# Nanobody substitutions against a mycobacterial ABM domain-containing protein

The site on this ABM domain-containing protein from Mycobacteriaceae posed a mixed chemical problem. A helix rich in charged residues lay beside nonpolar strand residues and a proline-containing loop, so a binder had to cover hydrophobic surface while accommodating charges that are costly to remove from water.

Target sequence: MRRAAVVQYHTSADSAGHNRNLIEEVLIELAARDPGGLDYQVFQFEDGTGFLHLAVFDGTADPFADCAADREFHRELEQRLATPPIISRAMLIGAYFGRNR

Starting nanobody: EVQLVESGGGLVQPGGSLRLSCAASGHDFNKLSYIGWVRRAPGKGEELVARIYLYNNDTSYADSVKGRFTISADISKNTAYLQMNSLRVEDTAVYYCAKLSMFSPTLEYRATYWGQGTLVTVSS

Predicted structure:
Amino acid sequence: MRRAAVVQYHTSADSAGHNRNLIEEVLIELAARDPGGLDYQVFQFEDGTGFLHLAVFDGTADPFADCAADREFHRELEQRLATPPIISRAMLIGAYFGRNR
Amino acid sequence: EVQLVESGGGLVQPGGSLRLSCAASGHDFNKLSYIGWVRRAPGKGEELVARIYLYNNDTSYADSVKGRFTISADISKNTAYLQMNSLRVEDTAVYYCAKLSMFSPTLEYRATYWGQGTLVTVSS
């Protein structure tokens, strides 16, 4: 049973770089702590200000709960936003990860 | 530093009303803010009693308080409010104002910052 959250938003142009840096710090901390229970990918759109967060969870535990970088990402998030976030809840129905290159 | 300061608690009789306030500093509320009120009573743990997304004023309430409590905010005063009517003894708790995250994967909310709380006592 793998639930997913898909979060989409745009930042202001002036905040896009900072937003990306904060996300990178979250990913660094998650990799270092390796809490498990999460597949997490974040995309920056080609327009430079759009972001999509894709989180797929294995259970009910919150892998972000003790993540200081995640708290820092959220501290001033609404000041960076140009559009309200759109949050979609979903179930993972399948995945394919090709390699050989 | 983000600070949230709650006020407006006190002693009130059953059936009475109180209005709680939450003033923010070091951070301004804006139309994209997501704010909630959480209470903690002895023996009951934490309960999210109300939340509001300021973009569209989308509100949600715990079943225990629906019809009696109203959450609101005034961005120009950088303040959120909880109007509590028809108070009952079981509403006795410390009430915390919280800044909420929309990224909680397993809960409808996750509080990322909260204040020191204000005590509400409902007693005859």

All structures and outcomes described here were predicted by computation, and none was checked in the laboratory. Residues are numbered sequentially along each chain, without an antibody numbering scheme. Each step was compared with the baseline, the best design up to that point.

## 1. L32F

Leu32 in the binder's CDR1 rested against target Leu81 and Pro84. With phenylalanine there, the modelled interaction got stronger, and the variant became the baseline. Phe32 kept both partners and added Glu78, Ala82 and Thr83, suggesting that the broader ring covered this stretch of the target more fully.

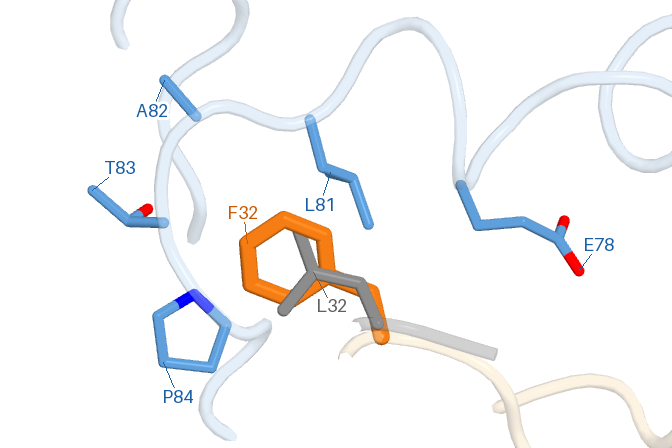
L32F, with the old side chain in gray, the new one in orange, and target Glu78 and Leu81 through Pro84 in blue. Here and below, any dashes link polar atoms that lie close in one sampled model; the description keeps to bonds found in a majority of the models.

## 2. D28Q + N30H

In CDR1, the Asp28 backbone hydrogen-bonded to target Gln79, while Asn30 lay against target Glu78 and bonded to its backbone. Computed binding was essentially unchanged, and the baseline stood. Gln28 only grazed Gln79, and His30 touched Glu78 without the hydrogen bond, so these bonds appeared dispensable or their loss was offset.

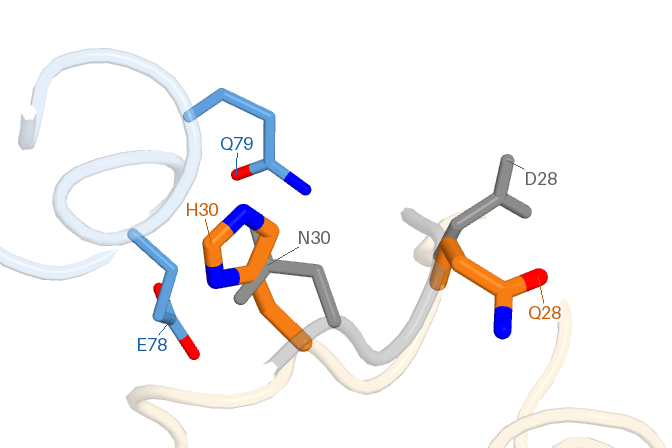
D28Q + N30H beside target Glu78 and Gln79.

## 3. Y55M

Tyr55 in CDR2 leaned on target Pro84. The methionine variant performed comparably in silico and was not retained. Met55 met the same proline, a contact that apparently did not require an aromatic ring.

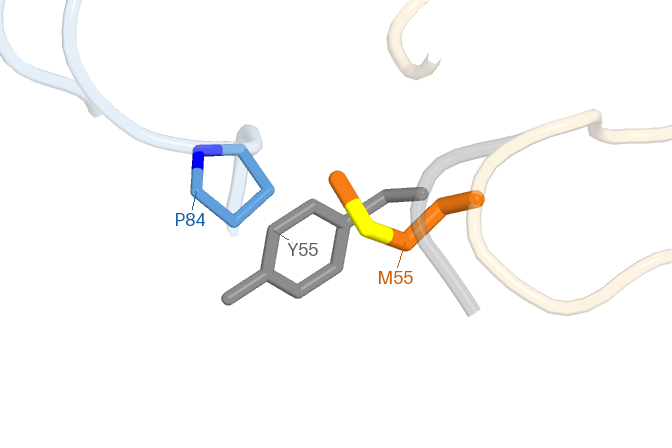
Y55M beside target Pro84.

## 4. F32Y + M102L

Binder Phe32 covered target Glu78 and Leu81 through Pro84, and Met102 in CDR3 touched target Pro85 and Ile87. The pair left computed binding level and was set aside. Tyr32 kept similar packing and hydrogen-bonded to the Ala82 backbone, while Leu102 additionally reached target Val7 and Leu77. Either the new contacts mattered little or the two substitutions offset each other.

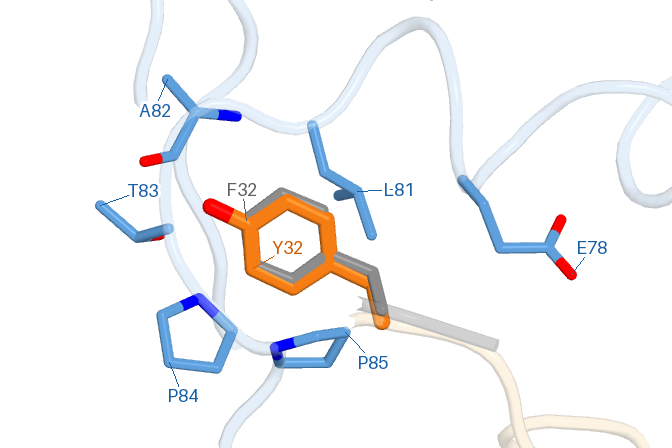
F32Y against target Glu78 and Leu81 through Pro85.

## 5. S33F

Ser33 in CDR1 formed a hydrogen bond with target Glu78. Computed binding went down sharply with phenylalanine, which was rejected. The complex could not be modelled reliably, leaving no new contacts to interpret. The ring lacked the bonding hydroxyl and may have been too large for the space.

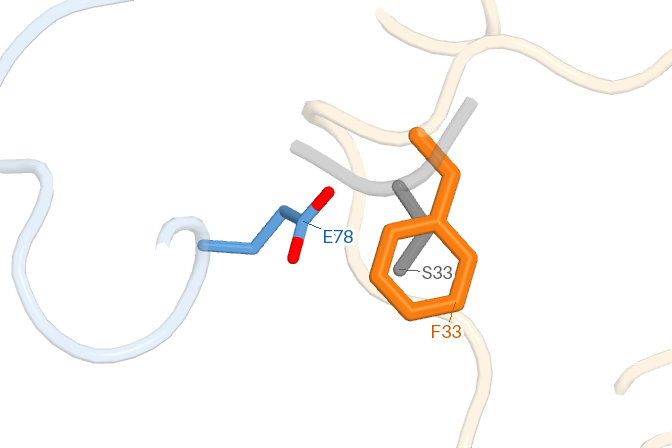
S33F near target Glu78.

## 6. S33K

Lysine replaced the same binder serine, the hydrogen-bond partner of target Glu78. This variant underperformed the baseline by a wide margin in silico and was dropped. Again no dependable binding geometry emerged. Lysine could in principle pair with glutamate, so the two results together suggested a limit on size.

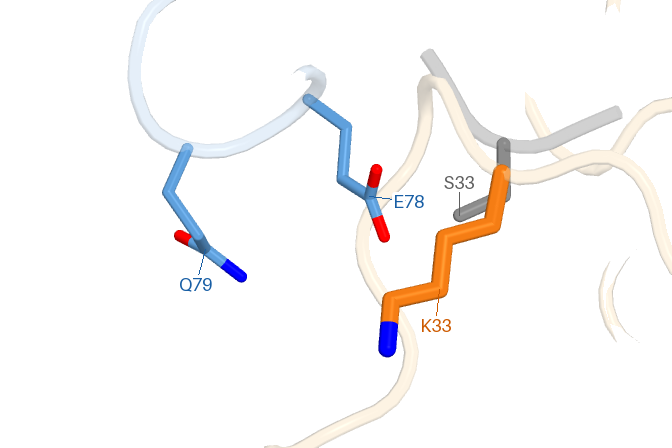
S33K near target Glu78 and Gln79.

## 7. S101W

Ser101 in CDR3 touched target His74 and hydrogen-bonded to it. Tryptophan strengthened the modelled interaction and was carried forward. Trp101 gave up the bond but contacted target Val7, His74, Leu77 and Pro85, and binder Lys99 gained packing against Glu78. Burial of more nonpolar surface probably outweighed the lost polar contact.

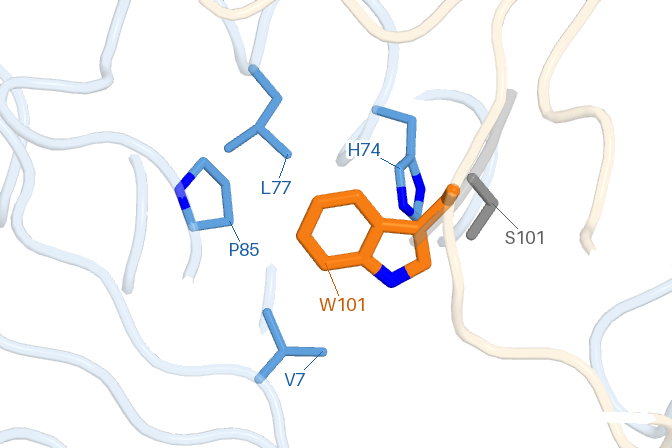
S101W among target Val7, His74, Leu77 and Pro85.

## 8. F103Y + P105E

In CDR3, Phe103 contacted target Ala5, Val7, Ala55 and Phe64, while Pro105 lay along target Phe57 and Thr60 through Asp62. Computed binding went down, and neither substitution was kept. Tyr103 touched only Phe57, Glu105 touched only target Arg3, and binder Lys99 lost its packing on Glu78. Reduced hydrophobic contact was a likely cause, though it could not be assigned to either substitution alone.

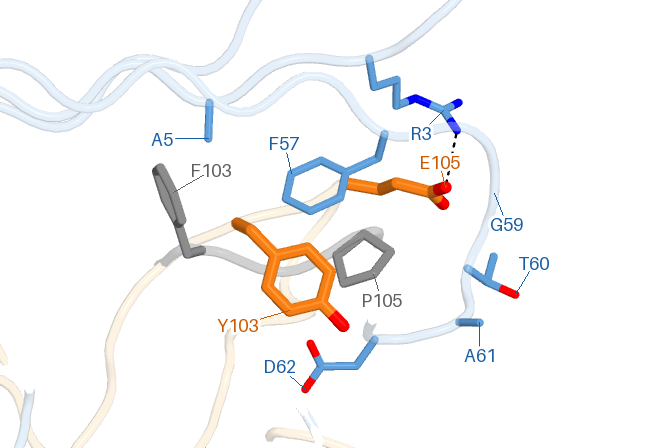
F103Y + P105E near target Arg3, Ala5, Phe57 and Gly59 through Asp62.

## 9. Y55F

This substitution removed the hydroxyl from binder Tyr55, which sat against target Pro84. The modelled interaction held steady, so tyrosine stayed. Phe55 preserved the proline contact, implying that the hydroxyl contributed little.

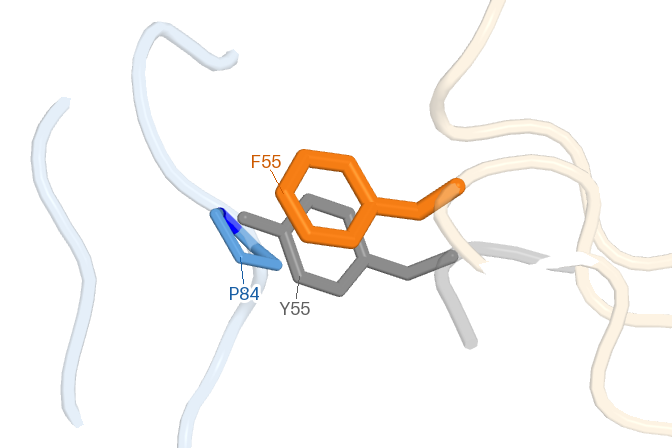
Y55F beside target Pro84.

## 10. F32V

Binder Phe32 spanned target Glu78, Leu81, Thr83 and Pro84 in this baseline. Valine made the modelled interaction much weaker and was discarded. The nanobody could no longer be placed with confidence; a short, branched side chain presumably could not reach across the surface that the ring had covered.

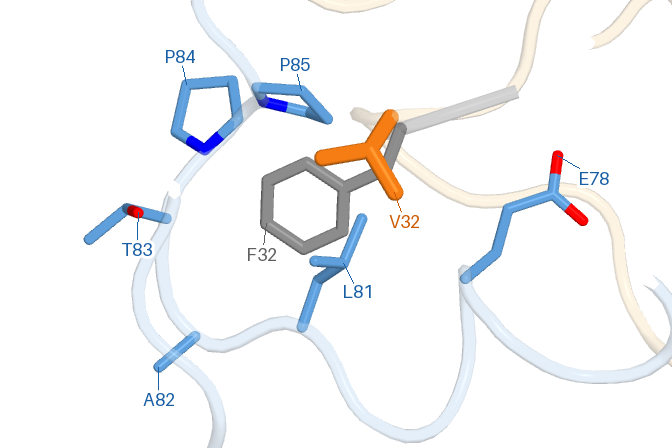
F32V facing target Glu78 and Leu81 through Pro85.

## 11. Y55H + R110K

Binder Tyr55 touched target Pro84, while Arg110 in CDR3 lay against target Phe64 and formed a salt bridge with Asp70. The combination underperformed in silico and was not adopted. His55 still met Pro84, and Lys110 bridged target Asp62 and Asp70 but left Phe64. Elsewhere, binder His27 reached target Gln79, and the binder's Pro105 gained a backbone hydrogen bond with Arg3. These mixed changes did not clearly explain the decline.

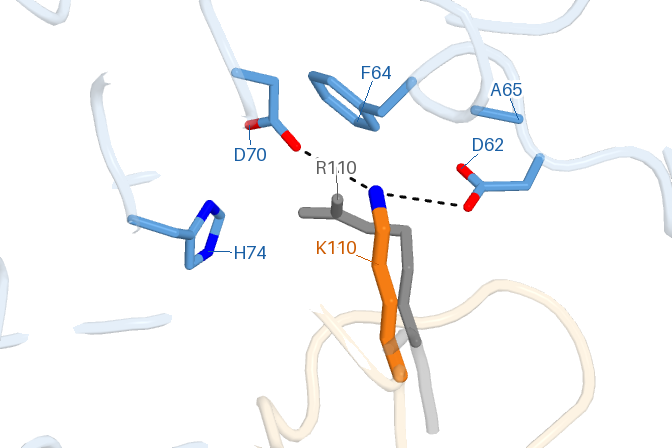
R110K near target Asp62, Phe64, Ala65, Asp70 and His74.

## 12. D28K + M102L

Binder Asp28 bonded through its backbone to target Gln79, and binder Met102 now touched only Ile87. Computed binding went up substantially, and both substitutions entered the baseline. Lys28 kept the backbone bond, while Leu102 settled against target Leu77, Glu78 and Pro85. Lysine may have suited the acidic end of the helix, and leucine may have fitted better beside binder Trp101, which was absent in step 4. Neither contribution was isolated.

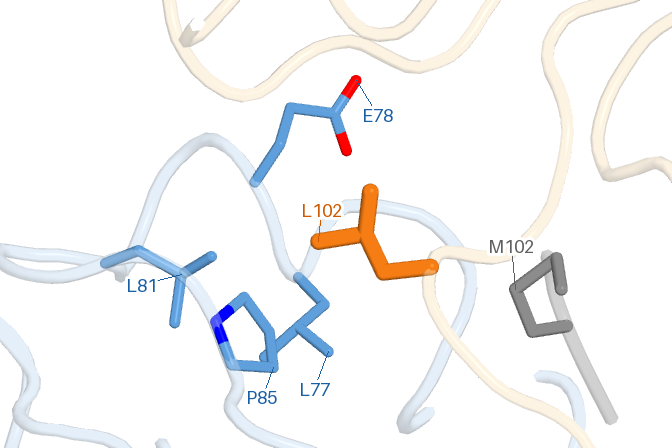
M102L near target Leu77, Glu78, Leu81 and Pro85, with the old binder superimposed on the new pose.

## 13. F103L

Binder Phe103 now occupied a pocket formed by target Val7, Phe73, His74, Leu77, Pro85 and Ile87. Leucine caused a large fall in computed binding and was rejected. Leu103 kept all those neighbours and added a backbone hydrogen bond to His74, but binder Leu102 lost contact with Pro85, as did binder Pro105 with target Asp62. A flat ring may have filled the pocket better, although the contacts hardly accounted for so large an effect.

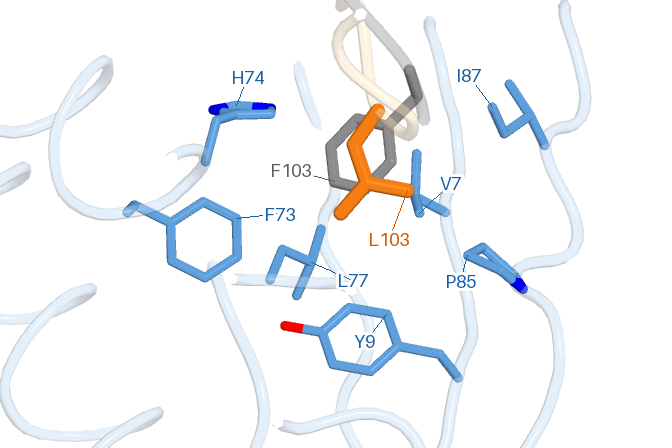
F103L among target Val7, Tyr9, Phe73, His74, Leu77, Pro85 and Ile87.

## 14. F103V

Valine took the place of binder Phe103 in the same pocket between helix and strands. The modelled interaction got weaker, and phenylalanine remained. Val103 retained target Val7, Pro85 and Ile87 and made a backbone bond to His74, but no longer packed against the helix. Incomplete filling was again plausible, though it did not explain why valine cost less than leucine.

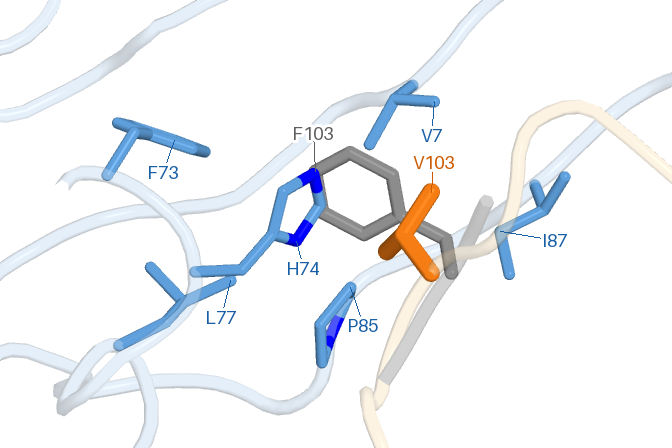
F103V among target Val7, Phe73, His74, Leu77, Pro85 and Ile87.

## 15. T112W

Thr112 in CDR3 rested on target Arg75. The tryptophan variant underperformed heavily in silico and went no further. Trp112 found no partner beyond Arg75, and binder Lys99 lost its packing against target Glu78. The added bulk may have disturbed the seating of CDR3 on the helix.

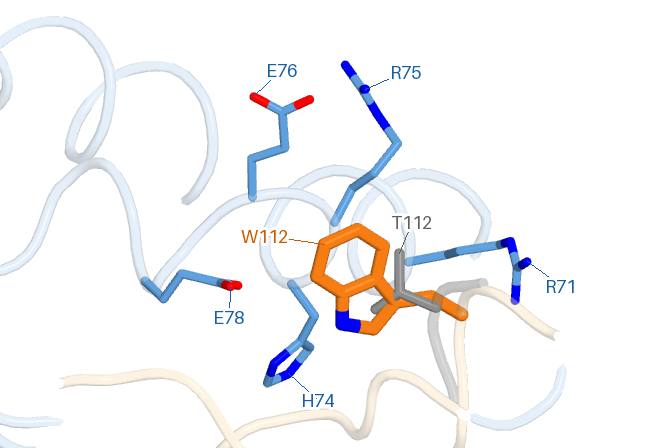
T112W beside target Arg71, His74, Arg75, Glu76 and Glu78.

## 16. P105F

Binder Pro105 contacted target Phe57, Asp62 and Phe64. Phenylalanine outperformed it in silico, giving a new baseline. Phe105 left Asp62, kept both aromatic partners and extended to target Ala5, Val7, Tyr40 and Ala55. The ring probably buried a hydrophobic strand surface that proline could not reach.

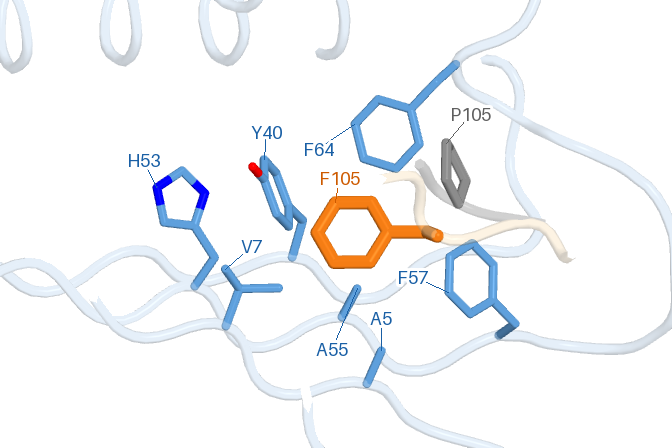
P105F among target Ala5, Val7, Tyr40, His53, Ala55, Phe57 and Phe64.

## 17. F103Y

Binder Phe103 remained enclosed by target Val7, Phe73, His74, Leu77, Pro85 and Ile87. Adding a hydroxyl made no appreciable difference to computed binding, and the baseline was kept. Tyr103 had the same partners, consistent with the ring being the important feature. This hinted that P105E was the liability in step 8, although the surrounding design had since changed.

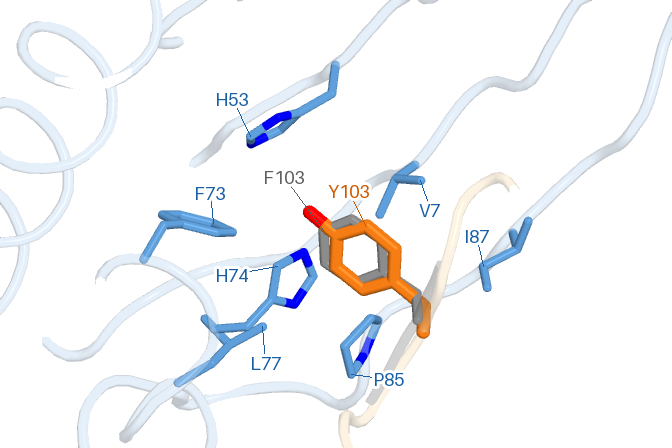
F103Y among target Val7, His53, Phe73, His74, Leu77, Pro85 and Ile87.

## 18. R110I

Binder Arg110 formed a salt bridge with target Asp62 in this baseline. With isoleucine, computed binding went down, so arginine was retained. Ile110 made no persistent target contact, and binder His27 lost its hydrogen bond to Glu78 while gaining contact with Glu76. The loss of a long cationic side chain beside the acidic loop was the likely cost.

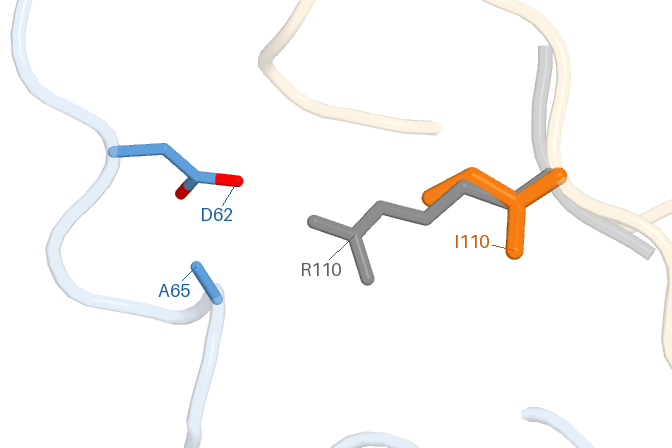
R110I near target Asp62 and Ala65.

## 19. F105W

Binder Phe105 lay against target Ala5, Val7, Tyr40, Ala55, Phe57 and Phe64. Tryptophan roughly matched it in silico and was not taken up. Trp105 kept those partners, reached target His53, hydrogen-bonded to Asp70 and made a backbone bond to Arg89. Meanwhile, binder Phe103 gained a backbone bond to His74 but lost Pro85. Phenylalanine may already have captured most of the available hydrophobic benefit.

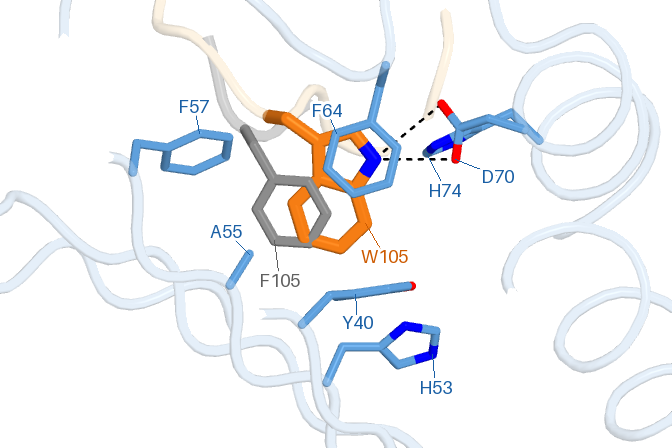
F105W among target Tyr40, His53, Ala55, Phe57, Phe64, Asp70 and His74.

## The resulting design and the site's preferences

The best design came from step 16 and carried D28K + L32F + S101W + M102L + P105F. It far outperformed the starting nanobody in silico, and its interface was predicted with confidence.

Final sequence: EVQLVESGGGLVQPGGSLRLSCAASGHKFNKFSYIGWVRRAPGKGEELVARIYLYNNDTSYADSVKGRFTISADISKNTAYLQMNSLRVEDTAVYYCAKLWLFSFTLEYRATYWGQGTLVTVSS

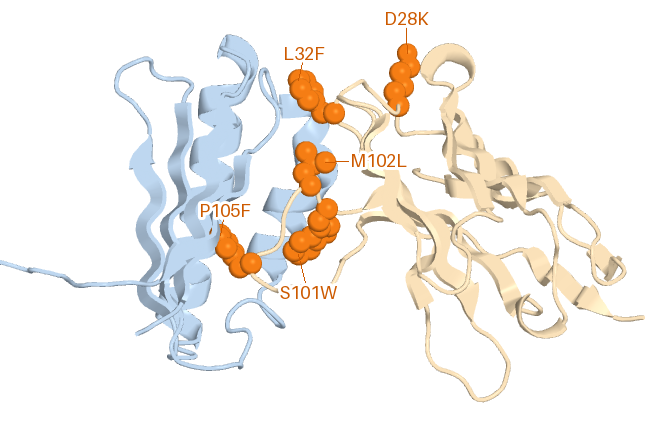
The final complex, with the target in pale blue, the binder in pale orange, and side chains that differ from the start as orange spheres.

The predictions favored a hydrophobic CDR3 core, with an aromatic ring at binder position 103 between the target's helix and strands, and phenylalanine or tryptophan at 105 over the strand surface. Tryptophan was preferred to serine at 101, where it finally lay against target Arg71 and His74. Binder Leu102 and Lys28 were favored as a pair. Against the target's Leu81 to Pro84 loop, position 32 did best with an aromatic ring, whereas 55 accepted tyrosine, phenylalanine or methionine.

Around this core, the favored design kept binder Lys99 paired with target Glu78 and binder Arg110 with target Asp62. The predictions argued against bulky replacements for binder Ser33 or Thr112, smaller aliphatic residues at 32 or 103, isoleucine at 110 and, less certainly, a negative charge at 105.